Student: What is the target, and where does the nanobody sit on it?

Target: MPGHEAKEVRELLEFDPATAGGMMNTKFVFVSESATREEVLEWMRKQDQSFDQLDAIVLLDHKAQYSGVVPVVRILLAEPEERLAALKMEPLVSLAPDADGKEVFQLFDKYNLRTLTVVDQDNRPIGAIAVDDVVCHLLKR

Starting nanobody: EVQLVESGGGVVQPGGSLRLSCVASRINFSFSWMAWYRQTPGNQRDWLATIDQLGITNYADSVKGRFTVSRDNAKNTVYLQMNSLRPEDTALYYCRDENHGYWGQGTLVTVSS

Backbone model:
């Protein structure tokens, strides 16, 4: 793959701006579903980045495949030893990157979500859409 | 461009030890799940061990107790300490970024008397 500059990578990973892939943020947070609440908080405290805009954390199983999402508030209120798998939202919802924006909006509305996970064909998370990103996208139409 | 570069392979006698390293570049290493695999000619790559961003490890039964995966986030490096090596451990060893599916080029380990 020639031209590993940011612009060329973006073009090679190009997603239509009106799809889930074009709307997603690739800098989302994910952790093992088997992690305890305290392990996650300790890890977050060590990171050199702000989590001020973080509403939810994506969960992975032992194969690094998408297994759910946990609202940050549930993590804050959980006992320190509680596993994140016990805190995940139901039902399990995800999107392919080629899902169109109408589908994205409908899923946010249908399930009252704040975060949607975009997965590849192997069910591995490649991005996340926050509800705020959907609003920004609609306003720029 | 993401690069994963393995090193530390070589020739060792049965019962010996080796420590493999994999240096990652252009990934957010402290968020990444890293794994080790190995491959013999004519076979698929076999999963050996995974270490997530929290330092939680998992091992295949074939290497549990003999191999140890670890990471040093300051150096963007994941390690595989291999002890009590056996001739059947002879293989090309790869590190992998489990989140994005990137592979290194591999480092050869030969265990022979």
């Amino acid at each position: 793959m020639p031209g590993h500059e940011a612009k060329e990578v973006r073009e090679l990973l190009e997603f239509d701006p009106a799809t889930a892939g074009g709307m997603m943020n690739t800098k989302f947070v994910f952790v093992s579903e088997s992690a305890t609440r305290e392990e996650v908080l300790e890890w977050m405290r060590k990171q050199d980045q702000s989590f001020d805009q973080l509403d939810a954390i994506v969960l992975l199983d032992h194969k690094a495949q998408y297994s759910g999402v946990v609202p940050v508030v549930r993590i804050l209120l959980a006992e320190p030893e509680e596993r994140l798998a016990a805190l995940k939202m139901e039902p399990l919802v995800s999107l392919a990157p080629d899902a169109d924006g109408k589908e994205v909006f409908q899923l946010f509305d249908k399930y009252n979500l704040r975060t949607l996970t975009v997965v590849d064909q192997d069910n591995r998370p490649i991005g996340a859409i926050a509800v705020d990103d959907v609003v920004c996208h609609l306003l720029k139409r | 461009e993401v690069q994963l570069v393995e090193s530390g392979g070589g020739v060792v006698q049965p019962g010996g030890s080796l420590r493999l390293s994999c240096v990652a570049s252009r990934i957010n290493f402290s968020f990444s799940w890293m794994a080790w695999y190995r491959q013999t000619p004519g076979n698929q790559r076999d999963w050996l061990a995974t270490i997530d961003q929290l330092g939680i490890t998992n091992y295949a039964d074939s290497v549990k107790g003999r191999f140890t995966v670890s990471r040093d986030n300051a150096k963007n490096t994941v390690y595989l300490q291999m002890n009590s090596l056996r001739p059947e451990d002879t293989a090309l060893y790869y590190c992998r970024d489990e989140n994005h599916g990137y592979w290194g080029q591999g480092t050869l380990v030969t265990v022979s008397s």

Tutor: It is a magnesium transporter from Acidobacteriota, possibly just one domain. The site spans a strand carrying Phe30, Val31 and Ser32, a helix carrying Trp43, and loops carrying His62, Ala64 and Arg124. Numbering is sequential along each chain, without an antibody scheme. The structures are computed, and prediction rather than assay decides every outcome.

Student: What happens with isoleucine in place of Leu54 in CDR2 and threonine in place of Asn99 in CDR3?

Tutor: The pair is predicted to be tolerated, and the start remains the working design. Leu54 rests on the target's Trp43, while isoleucine also reaches Val31, Glu39 and Val40. The binder's Thr99 meets the target's Phe30, as asparagine does. The added contact brings no evident gain.

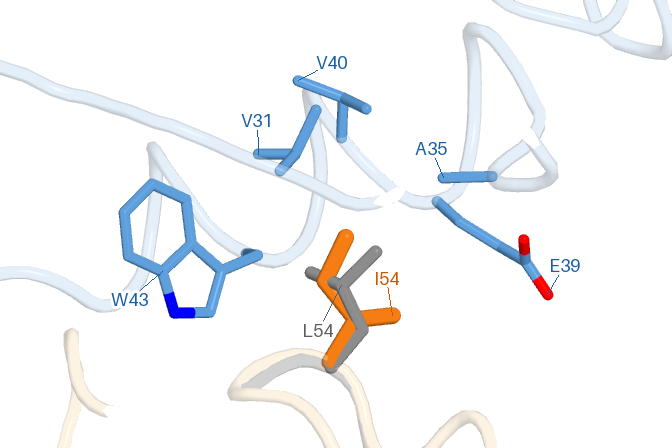
Isoleucine in place of Leu54 near the target's Val31, Val40 and Trp43, with the old side chain gray, the new one orange and target residues blue. Each close-up shows one of several predicted models, with close polar atoms joined by dashes; the discussion ignores those that don't recur across predictions.

Student: And methionine in place of Trp33, in CDR1?

Tutor: Predicted binding is about the same, so nothing is kept. Tryptophan covers the target's Phe30, Val31, Ser32, Leu60 and Ala64, whereas the slimmer methionine retains only Leu60 and Ala64. The pose shifts, and the binder's Asp52 gains hydrogen bonds to the target's Ser32, which may compensate.

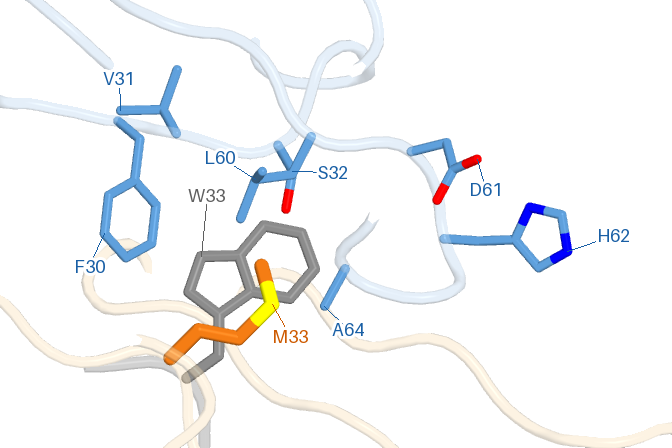
Methionine in place of Trp33, with the target's Phe30, Leu60 and Ala64.

Student: What about histidine in place of Asp52, in CDR2?

Tutor: It is expected to hurt. Aspartate only grazes the target's Ser32, and with histidine the complex cannot be placed reliably. The ring may be too bulky here, though no contacts confirm that.

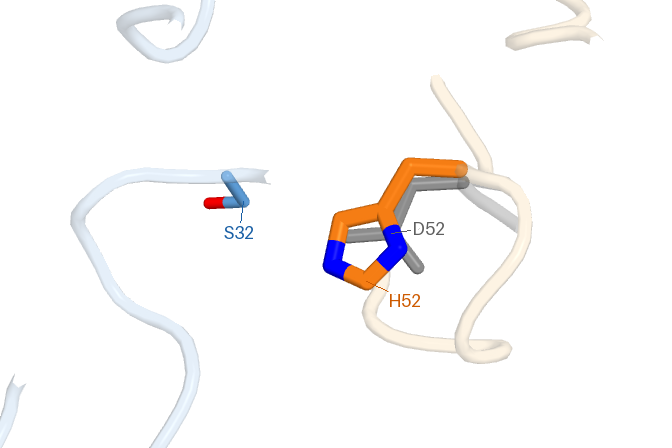
Histidine in place of Asp52, beside the target's Ser32.

Student: Suppose we put glycine in place of Asp52 and arginine in place of Glu98, in CDR3?

Tutor: Predicted affinity is lower, and no dependable pose emerges. Glu98 lies at the edge of the target's Arg124, so arginine could bring repulsion, while glycine may loosen CDR2. Either mutation could be responsible.

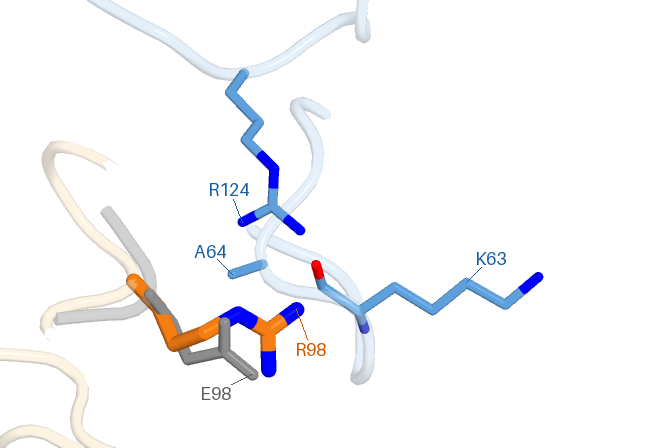
Arginine in place of Glu98, overlaid on the earlier pose, near the target's Lys63 and Arg124.

Student: How about phenylalanine in place of Trp33, with tryptophan in place of Tyr102 in CDR3?

Tutor: Predicted binding is stronger, and this variant becomes the working design. Phe33 lets go of the target's Val31 but keeps Phe30, Ser32, Leu60 and Ala64. Neither residue at binder position 102 makes lasting contact. The pose shifts: the binder's Ser30 loses its hydrogen bonds, while its Thr50 gains one to the target's His62 backbone and its Asp52 one to the target's Ser32. The smaller ring may let CDR2 settle, but the two mutations are not separated.

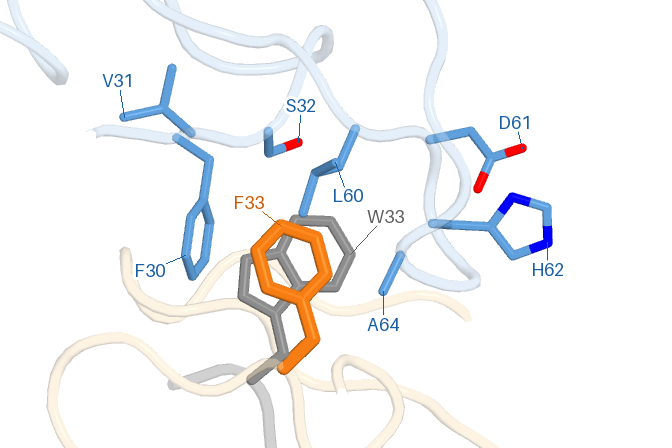
Phenylalanine in place of Trp33, among the target's Phe30, Ser32, Leu60 and Ala64.

Student: What does asparagine in place of Gln53 do in CDR2?

Tutor: The modelled interaction hardly changes, so glutamine stays. Both amides hydrogen-bond to the target's Phe30 backbone and lean on Trp43. The shorter one gives up packing on Phe30 and Val31, but its backbone bonds to Trp43. Either length seems workable.

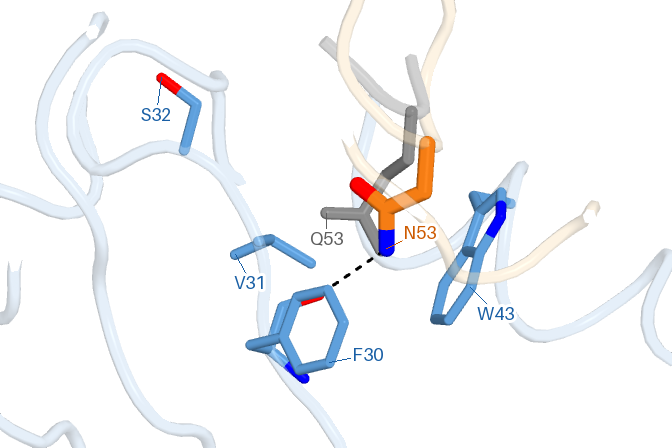
Asparagine in place of Gln53, near the target's Phe30 and Trp43.

Student: And leucine in place of Phe31 in CDR1, with tryptophan in place of Gly101 in CDR3?

Tutor: That combination is predicted to be damaging. Phe31 lies against the target's Trp43 and Gln47, and Gly101 just brushes its Arg124. The variant has no trustworthy pose, so losing one ring cannot be distinguished from adding another.

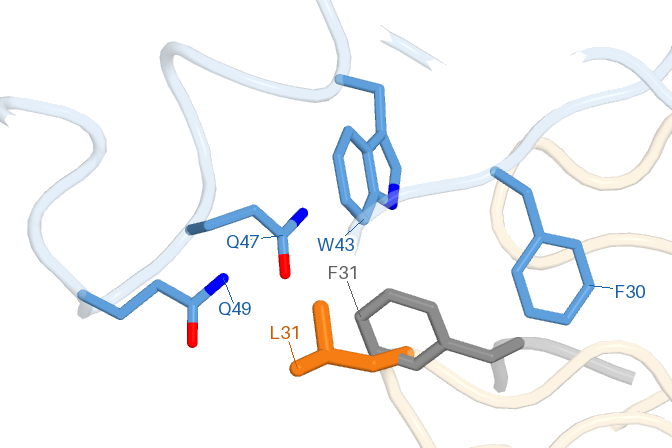
Leucine in place of Phe31, near the target's Trp43 and Gln47.

Student: What about asparagine in place of Thr50, in CDR2?

Tutor: The modelled interaction gets weaker. Asparagine preserves the hydrogen bond to the target's His62 backbone, but the pose moves. The binder's Phe33 loses the target's Phe30, its framework Trp47 loses Lys63, and its Asp52 loses the bond to Ser32. Threonine's compact shape may make the same bond without displacing its neighbours.

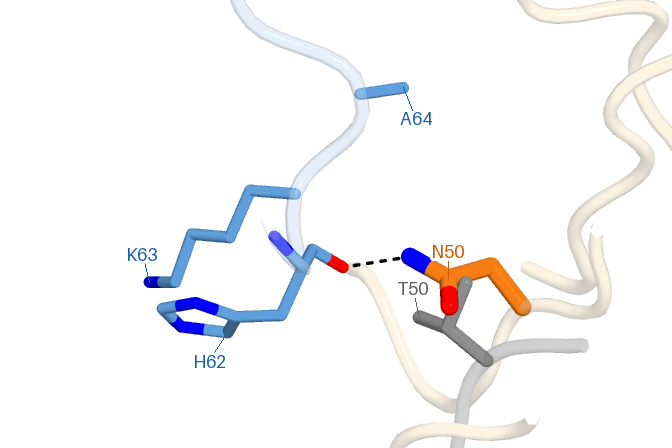
Asparagine in place of Thr50, beside the target's His62 and Lys63.

Student: Now methionine in place of Asn99 and glutamate in place of Trp102?

Tutor: Predicted affinity is essentially level, and neither is adopted. Methionine touches the target's Phe30 as asparagine does, and binder position 102 still has no stable partner. Such different side chains passing suggests that these positions are permissive.

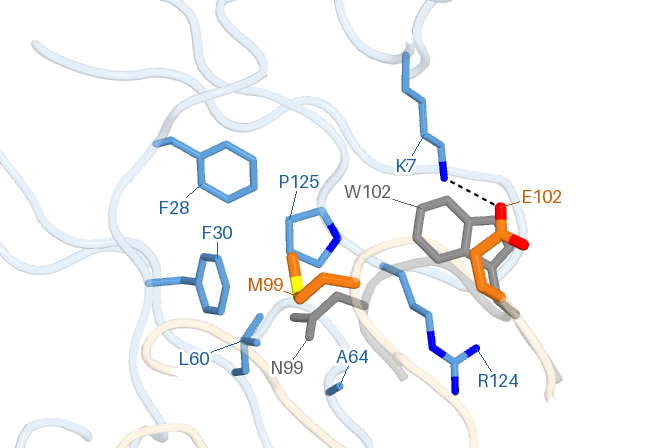
Methionine in place of Asn99 and glutamate in place of Trp102, with the target's Lys7, Phe30 and Arg124.

Student: What about methionine in place of Phe33?

Tutor: Predicted binding is weaker, with no convincing pose to succeed the ring's packing on the target's Phe30, Ser32, Leu60 and Ala64. Methionine matches tryptophan earlier, but the comparison is now with phenylalanine, which presumably fits this largely nonpolar patch better.

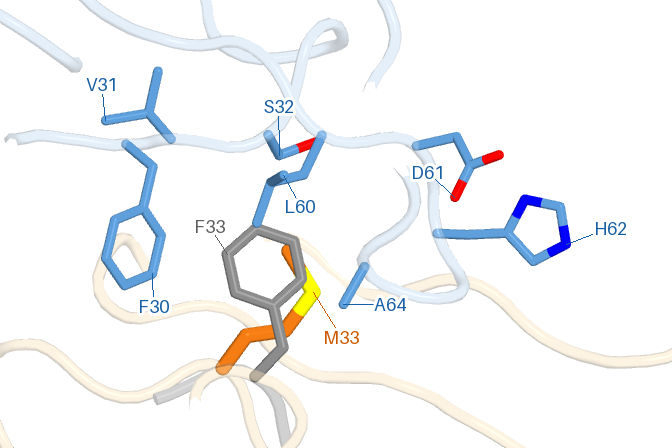
Methionine in place of Phe33, among the target's Phe30, Leu60 and Ala64.

Student: And methionine in place of Phe31?

Tutor: This mutation is predicted to be advantageous and joins the working design. Phenylalanine contacts the target's Trp43 and Gln47; methionine keeps Trp43 and trades Gln47 for Phe30. A flexible, sulfur-bearing chain suits aromatic faces, and reaching both rings plausibly explains the gain.

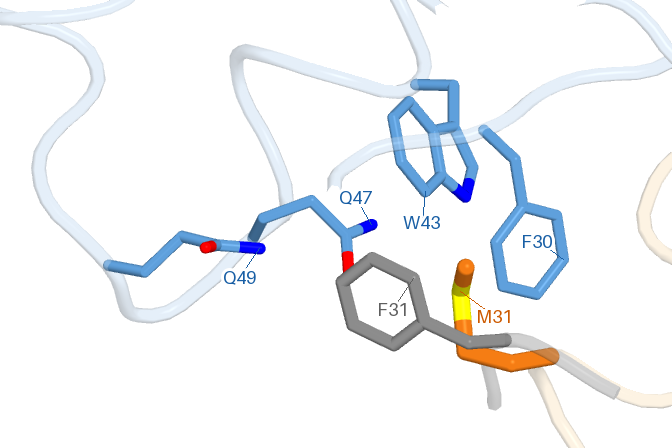
Methionine in place of Phe31, with the target's Phe30, Trp43 and Gln47.

Student: How does methionine in place of Glu98 fare?

Tutor: It is expected to hurt. In the working design, Glu98 makes a salt bridge and a backbone hydrogen bond with the target's Arg124. Methionine merely lies against that arginine, apparently a poor exchange for a complementary charge.

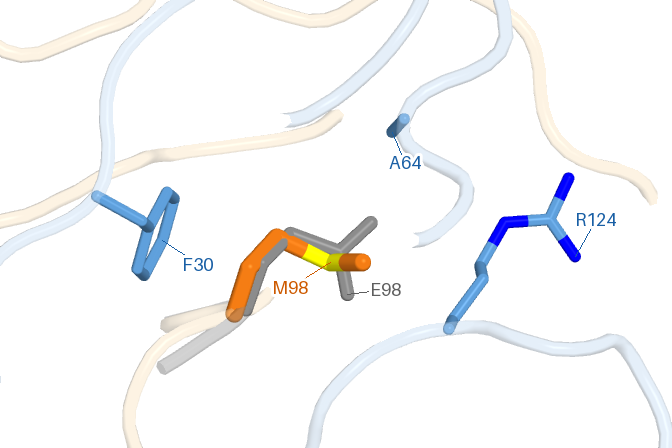
Methionine in place of Glu98 near the target's Arg124, with the old binder overlaid on the new pose.

Student: What about isoleucine in place of Met31 and proline in place of Gln53?

Tutor: Predicted binding is far weaker. Isoleucine keeps the target's Trp43 but misses Phe30. Proline contacts Trp43, yet has no side-chain amide to bond with the Phe30 backbone, and the pose shifts. Losing both holds on the target's Phe30 is a likely cause, though each mutation's share is unknown.

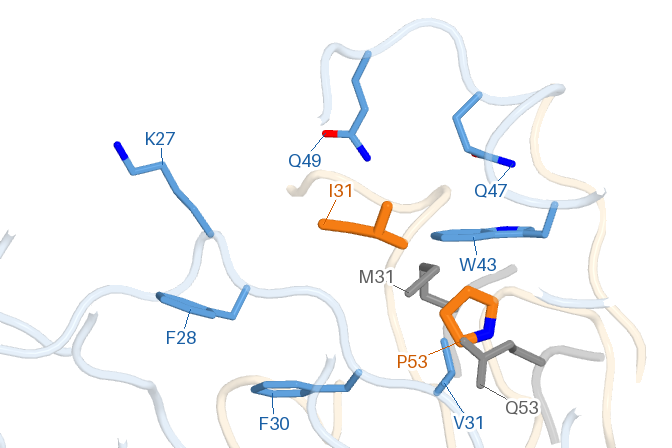
Isoleucine in place of Met31 and proline in place of Gln53, near the target's Phe30 and Trp43.

Student: And threonine in place of Asp52 with glutamate in place of Asn58, both in CDR2?

Tutor: The modelled interaction gets stronger, so both enter the working design. Threonine stays against the target's Ser32 without aspartate's hydrogen bond, and glutamate rests on His62 as asparagine does. The binder's Leu54 now also reaches the target's Val31, Glu39 and Val40. CDR2 may sit better overall, but similar contacts bring no gain in earlier variants, and neither mutation can be credited alone.

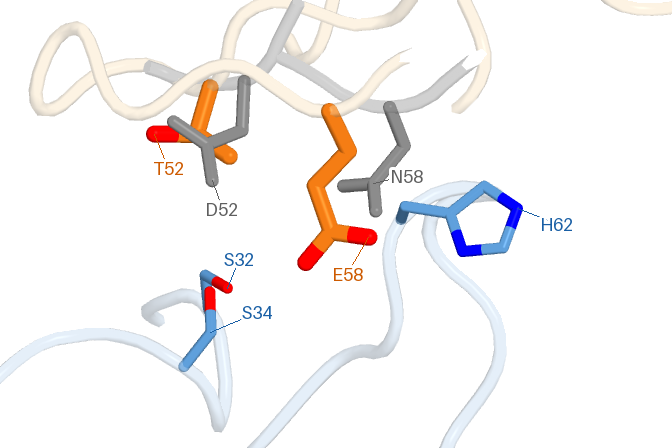
Threonine in place of Asp52 and glutamate in place of Asn58, with the target's Ser32 and His62.

Student: What about glutamine in place of Asn99 and lysine in place of Gly101?

Tutor: Predicted affinity falls. The original residues only skim the target. Glutamine settles on its Phe30 and Ala64, and lysine forms a salt bridge with its Asp122 but also comes close to its Arg124. Repulsion there, or the loss of glycine's flexibility, may outweigh the new contacts.

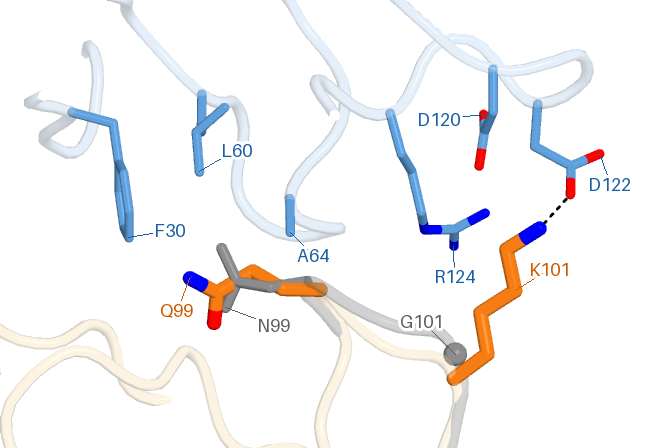
Glutamine in place of Asn99 and lysine in place of Gly101, near the target's Phe30, Asp122 and Arg124.

Student: On this working design, what comes of isoleucine in place of Met31 and proline in place of Gln53?

Tutor: The pair is again predicted to be severely damaging, this time without a credible pose. It removes the side chains holding the target's Phe30 and Trp43, and the altered CDR2 evidently cannot compensate.

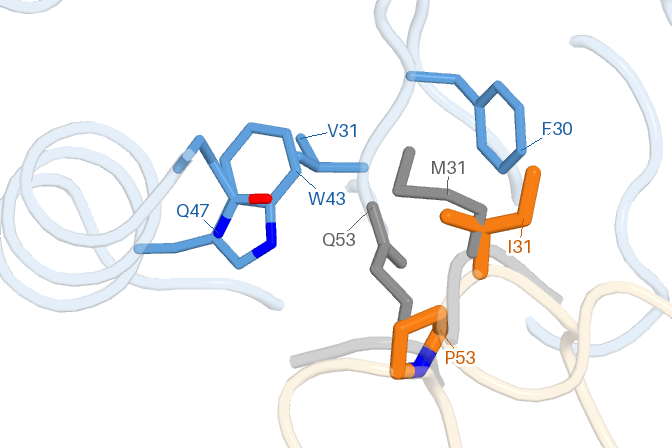
Isoleucine in place of Met31 and proline in place of Gln53, with the target's Phe30, Val31 and Trp43.

Student: And methionine in place of Glu98 with lysine in place of Gly101?

Tutor: The modelled interaction gets much weaker. Methionine retains Glu98's packing on the target's Lys63 but loses the backbone hydrogen bond to Arg124, and lysine finds no steady partner. Together they make CDR3 more positive beside basic target residues, which probably contributes.

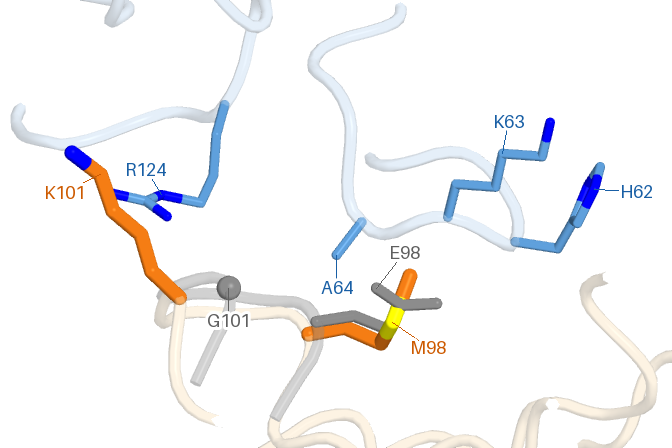
Methionine in place of Glu98 and lysine in place of Gly101, near the target's Lys63 and Arg124.

Student: Which design comes out best?

Tutor: The one carrying Met31, Phe33, Thr52, Glu58 and Trp102. Its predicted binding is far stronger than the start's, although the modelled interface is only moderately certain.

Final nanobody: EVQLVESGGGVVQPGGSLRLSCVASRINFSMSFMAWYRQTPGNQRDWLATITQLGITEYADSVKGRFTVSRDNAKNTVYLQMNSLRPEDTALYYCRDENHGWWGQGTLVTVSS

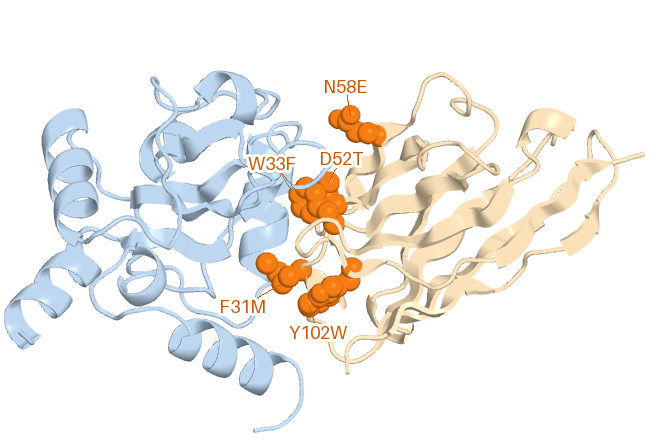
The final complex, with the target pale blue, the binder pale orange and side chains that differ from the start as orange spheres.

Student: So what does this target want from a binder?

Tutor: The predictions favor nonpolar packing around its Phe30: methionine at binder position 31, also reaching the target's Trp43, and phenylalanine at 33, also covering Leu60 and Ala64. In CDR2 they favor threonine at 50, bonding to the target's His62 backbone, an amide at 53, bonding to its Phe30 backbone, and leucine or isoleucine at 54, against its Trp43. The binder's Thr52 and Glu58 are supported as a pair. In CDR3 they favor glutamate at 98, facing the target's Arg124, while positions 99 and 102 appear less demanding.

They disfavor histidine at binder position 52, asparagine at 50, losing the acid at 98, and isoleucine at 31 combined with proline at 53. Every variant with a large side chain in place of Gly101 also has weaker predicted binding, though always alongside another mutation.